The target was the Co-chaperone DjlA N-terminal domain-containing protein from Synechococcaceae.

Target sequence: MNPTTQHRLILKIVAGSAWADGHLEPQELAYLRSLLRRYGLEHDAELRELIQEPIPMAQTERWMADYLAQATETERLQLLGAIGNLMMADNAVSPEEHDLLDDYYTLMAGIPPRPESAPHLVKGVGQFFRRLVKAVRGDIA

Starting minibinder sequence: SLLEDTEDLAEEIRDYLEDLGIYHIVQVREKPDGRVSLLVILKDPDPEDEEDEEDESGMIIPFFLDPSVSEDEFEEVLEKVKRLAEEFLAEQQ

Computed backbone of the complex, before any changes:
Amino acid sequence: MNPTTQHRLILKIVAGSAWADGHLEPQELAYLRSLLRRYGLEHDAELRELIQEPIPMAQTERWMADYLAQATETERLQLLGAIGNLMMADNAVSPEEHDLLDDYYTLMAGIPPRPESAPHLVKGVGQFFRRLVKAVRGDIA
Amino acid sequence: SLLEDTEDLAEEIRDYLEDLGIYHIVQVREKPDGRVSLLVILKDPDPEDEEDEEDESGMIIPFFLDPSVSEDEFEEVLEKVKRLAEEFLAEQQ
């Protein structure tokens, strides 16, 4: 995948994941701004809009599907890293976070690259995203 | 045991990543189904300033090992970590 295309999709997916419960926490906003700077995209008007309003779950699912349809194994592991950073305390991985990351990888690995059918890709992504949203709420509780 | 063998592998991976100067977390957990999970996280932090809001994890590499694992499979895990770590470093430069 072209690095700029990859970075734009990662930003969209991470932003959509951060908005999943309808709110964007200050630490999630700081992380998204950090990604914009690191990717050299801080002047991109479309990407700056990602932090302004909630992102519909269906939109995030479409961006995940676009990414996973063309991602290499390495690019999937990079997405897992970016998503993981929304959940992890710095420099530490709790047993619960370890288990969540294992679950995310397992769901992601069950989605084949370049799927023969869009419905299989959408279903797999939907299951993955529903698990992500549940985990975020569980961590808050 | 599978857990002890996987912890030995995890320590070998930690040593390798330290030698390359890659910030990392390497963690082993038993799963309820009898497998062992090995989680390798490669990090891209600001070395002068460990600000959490500036950090990016970079890459998360999970492995699942079951009781039938062979010595060859442990070596394959190590070789894969080495390859991915080298790719990770190449992208930072």
């Amino acid at each position: 995948m072209n690095p700029t295309t990859q970075h734009r999709l990662i930003l969209k997916i991470v932003a959509g994941s951060a908005w999943a419960d309808g709110h964007l926490e200050p630490q999630e906003l700081a992380y998204l701004r950090s990604l914009l700077r690191r990717y050299g995209l801080e002047h991109d008007a479309e990407l700056r809009e990602l932090i302004q309003e909630p992102i519909p779950m269906a939109q995030t699912e479409r961006w995940m599907a676009d990414y996973l349809a063309q991602a290499t194994e390495t690019e999937r592991l990079q997405l897992l890293g970016a998503i993981g950073n929304l959940m992890m305390a710095d420099n530490a991985v709790s047993p619960e976070e370890h288990d969540l990351l294992d679950d995310y990888y397992t769901l992601m690995a069950g989605i084949p690259p370049r799927p023969e059918s869009a419905p299989h890709l959408v279903k797999g992504v939907g299951q993955f995203f529903r698990r992500l949203v549940k985990a975020v709420r569980g961590d808050i509780a | 045991s599978l857990l002890e063998d996987t912890e030995d592998l995890a320590e070998e991976i930690r040593d390798y990543l330290e030698d390359l100067g890659i910030y990392h977390i390497v963690q082993v957990r038993e799963k309820p189904d009898g497998r062992v999970s090995l989680l390798v996280i490669l990090k891209d932090p600001d070395p002068e300033d460990e600000e959490d809001e500036e950090d990016e994890s970079g890459m998360i590499i999970p492995f699942f090992l079951d009781p039938s694992v062979s010595e060859d499979e442990f070596e394959e895990v190590l070789e894969k970590v080495k390859r991915l770590a080298e790719e990770f470093l190449a992208e930072q430069q």

All structures and outcomes here were computed, and none was checked by experiment.

The first step, S57A in the binder's third strand, ranked better. Serine had formed a hydrogen bond to the backbone of target G81. Alanine packed against that glycine instead, and its own backbone bonded to target N85. A helical glycine leaves a shallow, exposed surface, which a methyl group probably covered well without burying a hydroxyl. This design became the template.

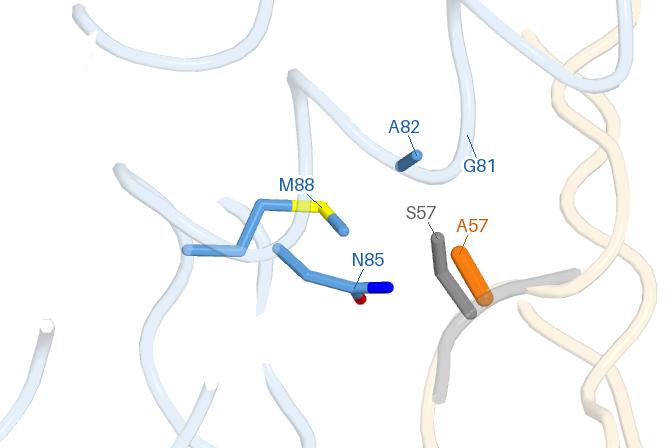
S57A beside target G81 and N85, with the old side chain in gray, the new one in orange and target residues in blue. Each close-up shows one of several predicted models, with close polar atoms joined by dashes; only those that persist from model to model count as bonds in the text.

K31R and A57G together ranked far worse and were discarded. Binder K31, in the first strand, had formed salt bridges with target D99 and D102, while A57 had rested on target G81. The mutant could not be placed on the target with confidence, so its contacts were unknown. Arginine changes the geometry of the charge and glycine loosens a strand, but either could have been responsible.

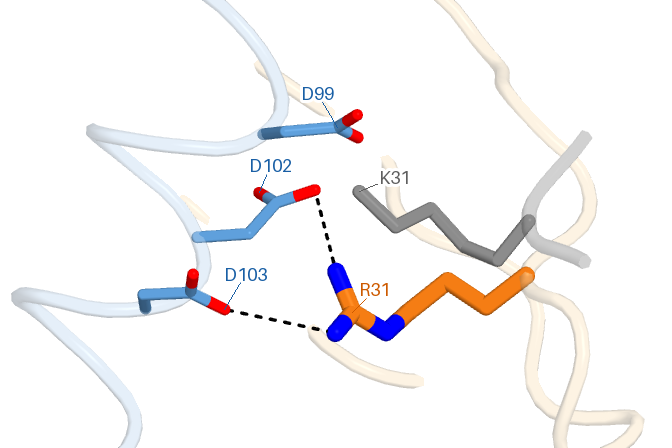
K31R near target D99, D102 and D103.

D44E, in the second strand, left the ranking about the same, and the template stayed. Glutamate preserved the salt bridge with target R38, although the backbone hydrogen bond to that residue disappeared. The flexible arginine could apparently accommodate an acid of either length.

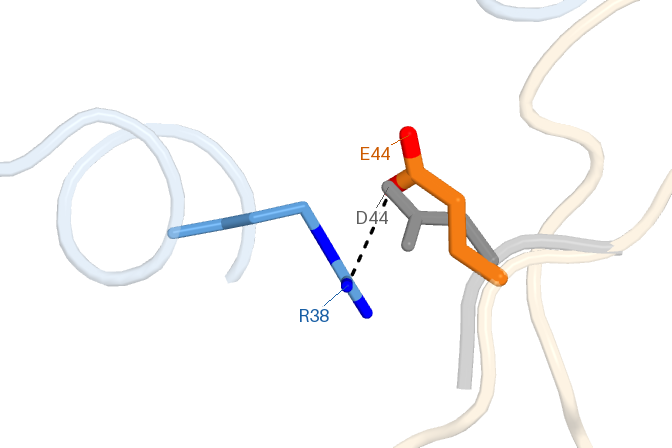
D44E beside target R38.

Combining I41Y with A57T was predicted to weaken binding greatly, and neither was kept. In the second strand, I41 had only grazed target M88 and V93; tyrosine packed against M88 and bonded to N85. Threonine lay against target R38 rather than G81, and binder E56 lost its polar links to target S34 and R38. The added bulk may have displaced the binder, though the mutations were not tested separately.

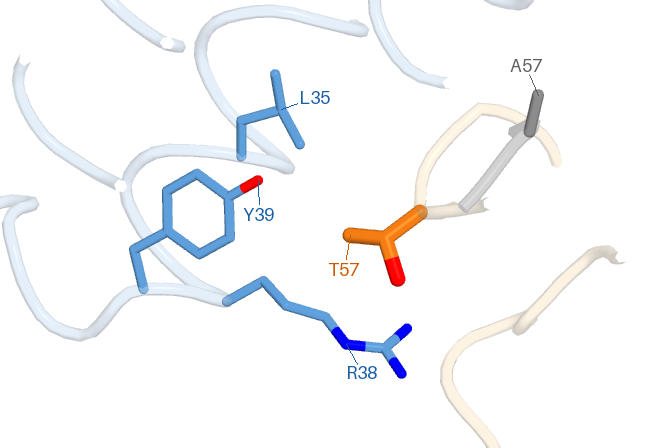
A57T near target L35, R38 and Y39, with the old binder superimposed on the new pose.

Predicted affinity was essentially unchanged by R29K, so the template retained arginine. Lysine at this first-strand position still lay against target P95 and H98 and still paired with D99. Both side chains offer a long stem and a positive tip, which seemed to be what the site needed.

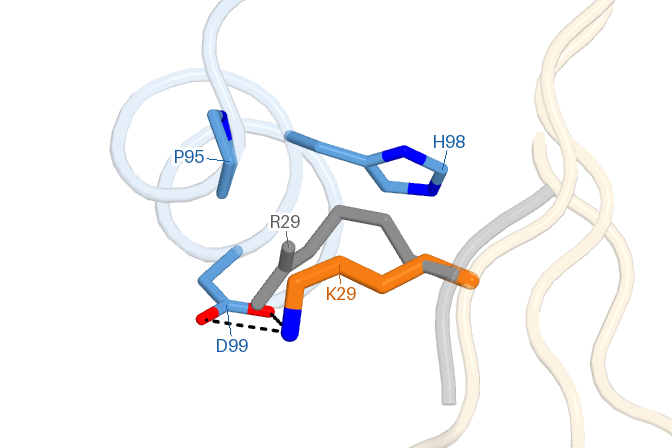
R29K among target P95, H98 and D99.

L84Q, in the second helix, ranked far worse and was dropped. Leucine had made only light contact with target T74 and L77, whereas glutamine bonded to T74 and packed against L77. These contacts did not explain the loss. One possibility was that leucine helped hold the binder's helix against its own sheet.

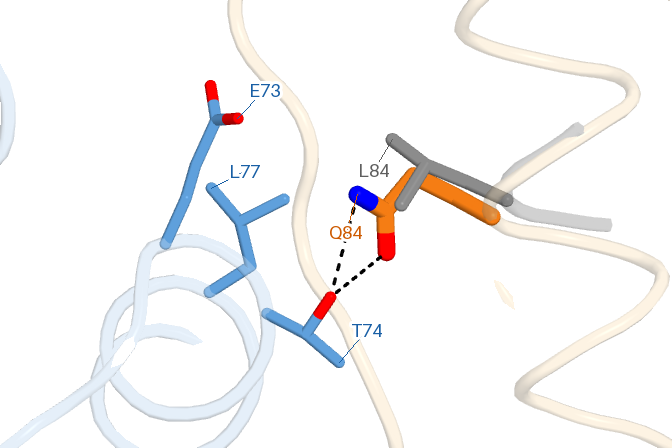
L84Q near target E73, T74 and L77.

With P62N, predicted affinity was lower, and proline stayed. Its ring, in the third strand, had rested on target L80 and Y105. Asparagine kept the Y105 contact and bonded to target D102 but no longer reached L80. The hydrogen bond was probably poor compensation for a rigid, nonpolar fit.

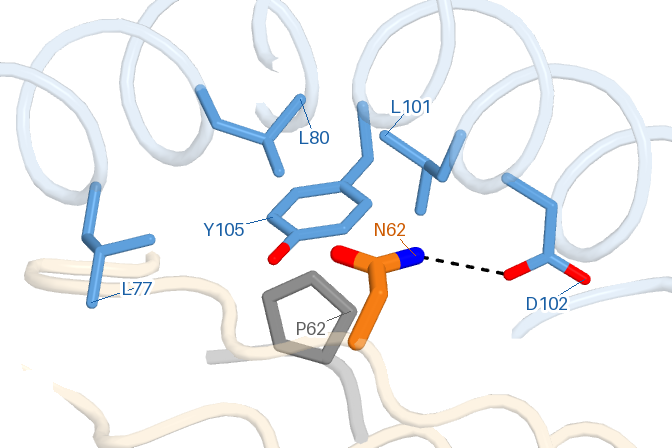
P62N among target L80, D102 and Y105.

The next step, Q27N in the first strand, ranked level with the template and was not adopted. The shorter amide lost the hydrogen bond to the backbone of target V93 but still bonded to and packed against target H98. This suggested that the histidine was the more important partner.

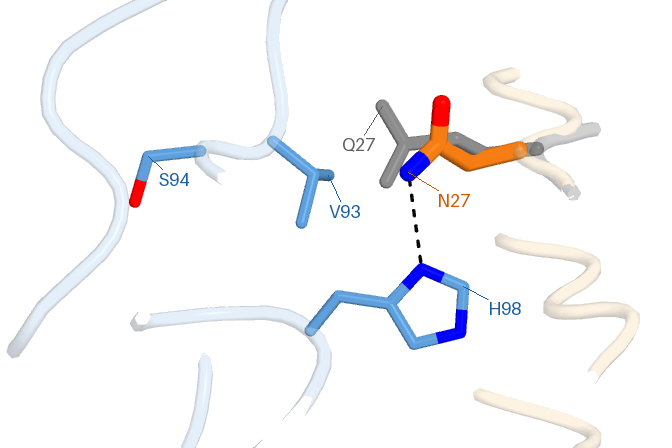
Q27N near target V93, S94 and H98.

D5A made no appreciable difference to the ranking and was also set aside. Neither residue at this position in the first helix made lasting contact with the target.

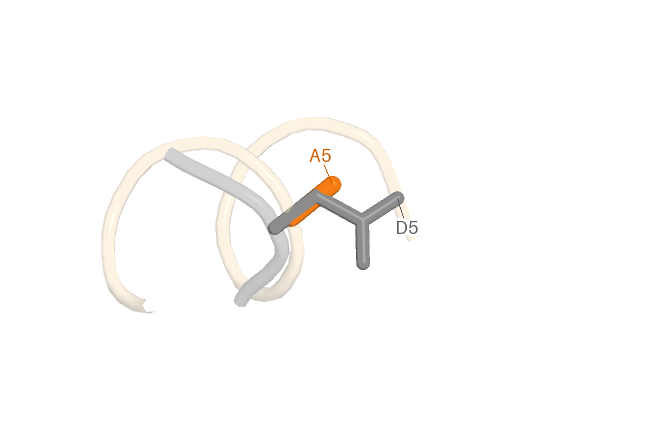
D5A, with no target residue close enough to be shown.

The pair R29H and E87N was expected to hurt binding and was rejected. Histidine still packed against target P95 and H98 but formed no salt bridge with D99, and neighboring binder Q27 lost hold of H98. In the second helix, asparagine failed to keep the hydrogen bond from E87 to target T74. Either change could have contributed.

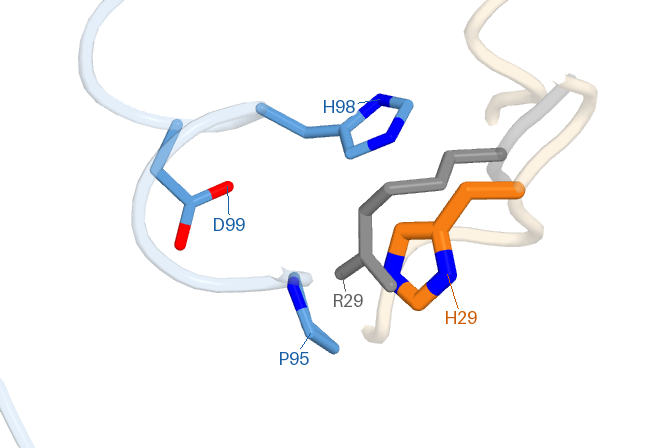
R29H beside target P95, H98 and D99.

M59Q with K80Y ranked far worse, leaving the template as it was. In the third strand, M59 had packed against target L77, and in the second helix, K80 had paired with target E73. Neither replacement held a steady contact, and binder A57 came away from target G81. Nonpolar packing and charge pairing were lost together, so their separate costs were unclear.

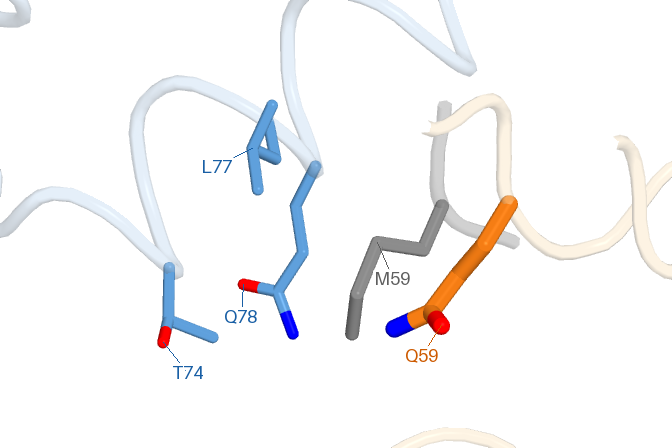
M59Q near target T74, L77 and Q78.

A design carrying E56I and E87F was predicted to bind more tightly. In the third strand, isoleucine gave up glutamate's hydrogen bond to target S34, salt bridge with R38 and contact with N85, but still packed against Y31 and R38. Phenylalanine replaced the hydrogen bond to target T74 with packing. Exposed polar bonds compete with water, so covering these surfaces with nonpolar groups may have been worth more. Neither mutation could be credited alone, and both entered the template.

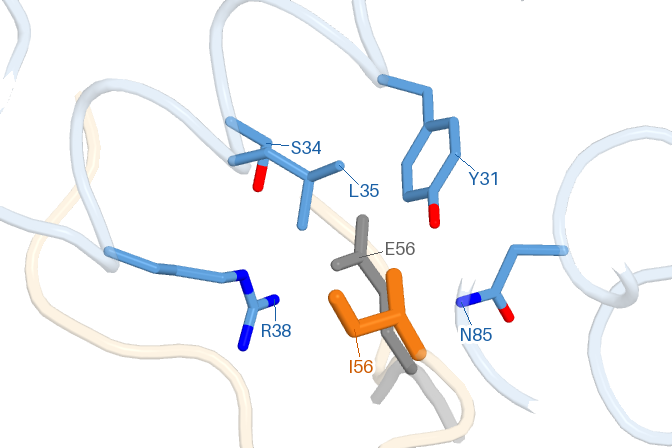
E56I among target Y31, S34, R38 and N85.

E53V, in a loop, was about neutral in the ranking and was not carried forward. Neither side chain engaged the target steadily. Binder I41 and I60 lost their packing against target M88, apparently at little cost.

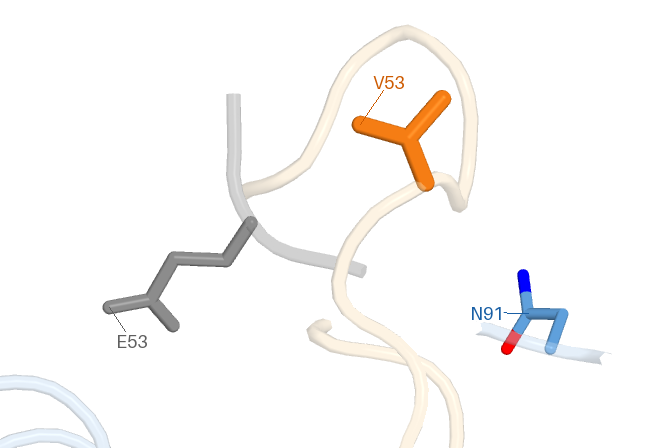
E53V near target N91, with the old binder superimposed on the new pose.

Predicted affinity rose with D46P, which joined the template. Like the aspartate, this loop proline only brushed target R38. Farther along, however, binder E53 gained a salt bridge with R38, and binder D55 gained a hydrogen bond to target N91. Proline restricts the backbone, so it may have settled the loop into a shape that presented these acids to the target.

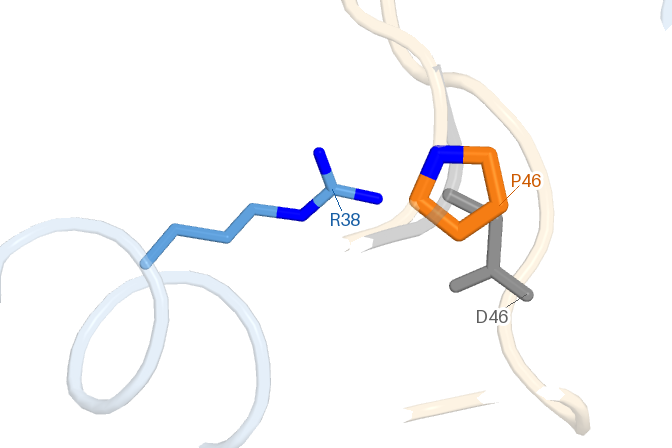
D46P beside target R38.

R29Y ranked worse, and arginine was again retained. Like histidine, tyrosine packed against target P95 and H98, lacked the D99 salt bridge, and coincided with binder Q27 losing H98. Since lysine had been tolerated, the position appeared to prefer a flexible, positively charged side chain to a ring.

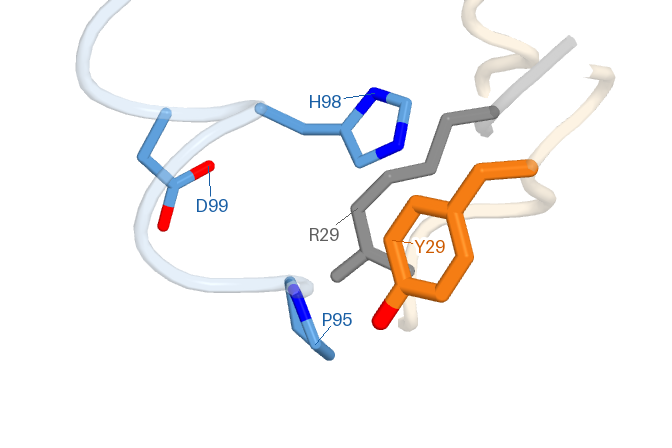
R29Y beside target P95, H98 and D99.

The mutation I56V was predicted to bind more weakly and was not kept. Valine touched the same target residues, Y31 and R38, so the contacts alone gave no explanation. Being one carbon smaller, it probably covered them less completely.

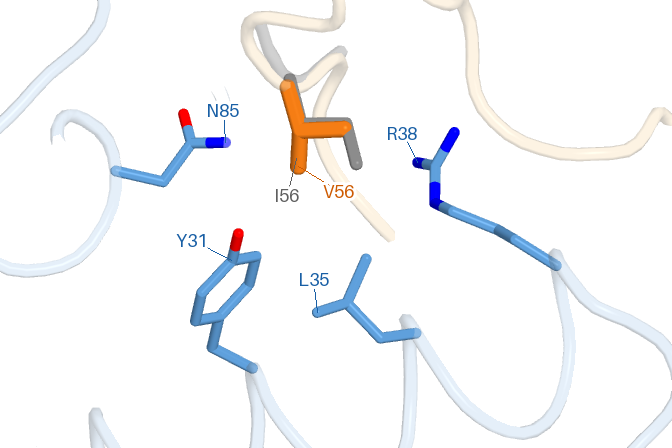
I56V near target Y31, L35 and R38.

K80M lowered predicted affinity, so lysine remained. Methionine has a similar reach but no charge, and the salt bridge with target E73 vanished with nothing at that position to replace it. Binder D55 also lost its bond to target N91. Together with the earlier tyrosine variant, this suggested that the charge mattered.

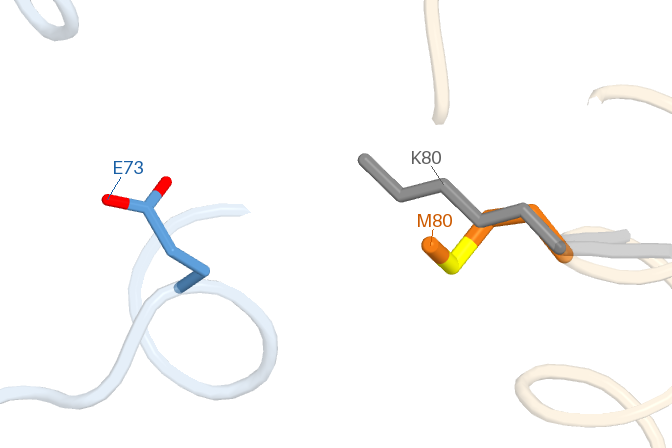
K80M beside target E73.

I60L and L84F together ranked far worse and were discarded. In the third strand, leucine kept isoleucine's backbone hydrogen bond with target L77 and its packing against L80, G81 and L101. At position 84, leucine's contact with target T74 gave way to phenylalanine's with E73 and L77. Binder S37 stopped packing against target H98, and binder D55 lost target N91. Altered side-chain shapes may have strained the fit, but the effect could not be assigned to one mutation.

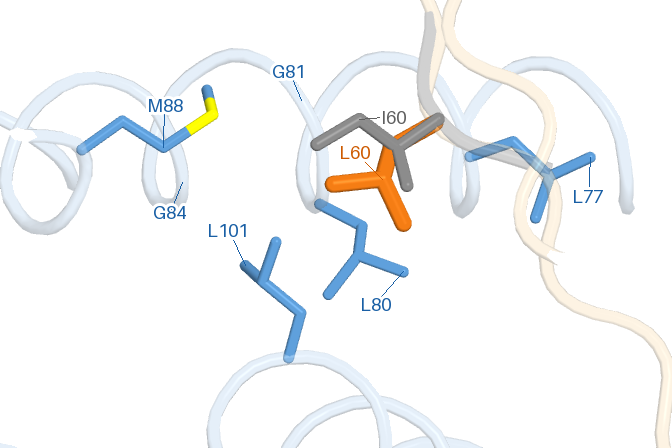
I60L among target L77, L80, G81 and L101.

The best design overall was therefore the template carrying D46P, E56I, S57A and E87F. It ranked far better than the starting binder, and its interface was predicted with confidence.

Final sequence: SLLEDTEDLAEEIRDYLEDLGIYHIVQVREKPDGRVSLLVILKDPPPEDEEDEEDIAGMIIPFFLDPSVSEDEFEEVLEKVKRLAEFFLAEQQ

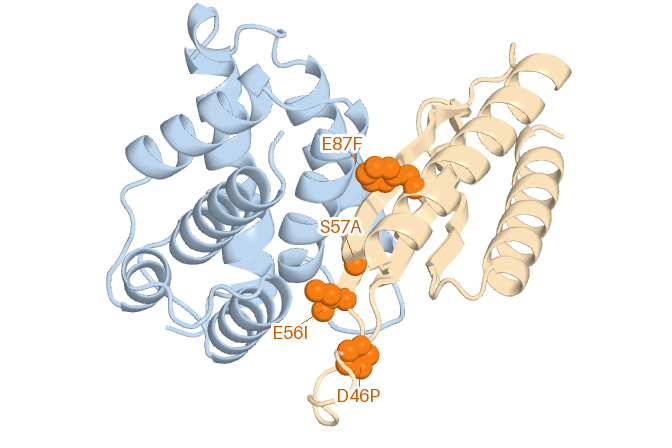
The final complex, with the target in pale blue, the binder in pale orange and the mutated side chains as orange spheres.

For this target, the predictions favored a largely nonpolar third strand on the binder: isoleucine at 56 against target Y31 and R38, alanine at 57 over G81, and M59, I60, I61, P62 and F64 across the surface formed by target L77, L80, L101 and Y105. In the binder's second helix, they favored keeping leucine at 84, and phenylalanine at 87 was part of a successful pair, with both residues resting on target T74.

Around this center, the preferred models matched the target's acids with positive side chains: arginine or lysine at binder 29 for D99, K31 for D99 and D102, and K80 for E73. An amide at binder 27 suited target H98, and proline at 46 appeared to help the acidic loop meet target R38 and N91. The predictions argued against rings at 29, removing the charge at 80, shrinking isoleucine at 56, and putting polar amides at 62 or 84, even when they added a hydrogen bond. Glycine or threonine at 57 also warranted caution, although each was tested only alongside another mutation.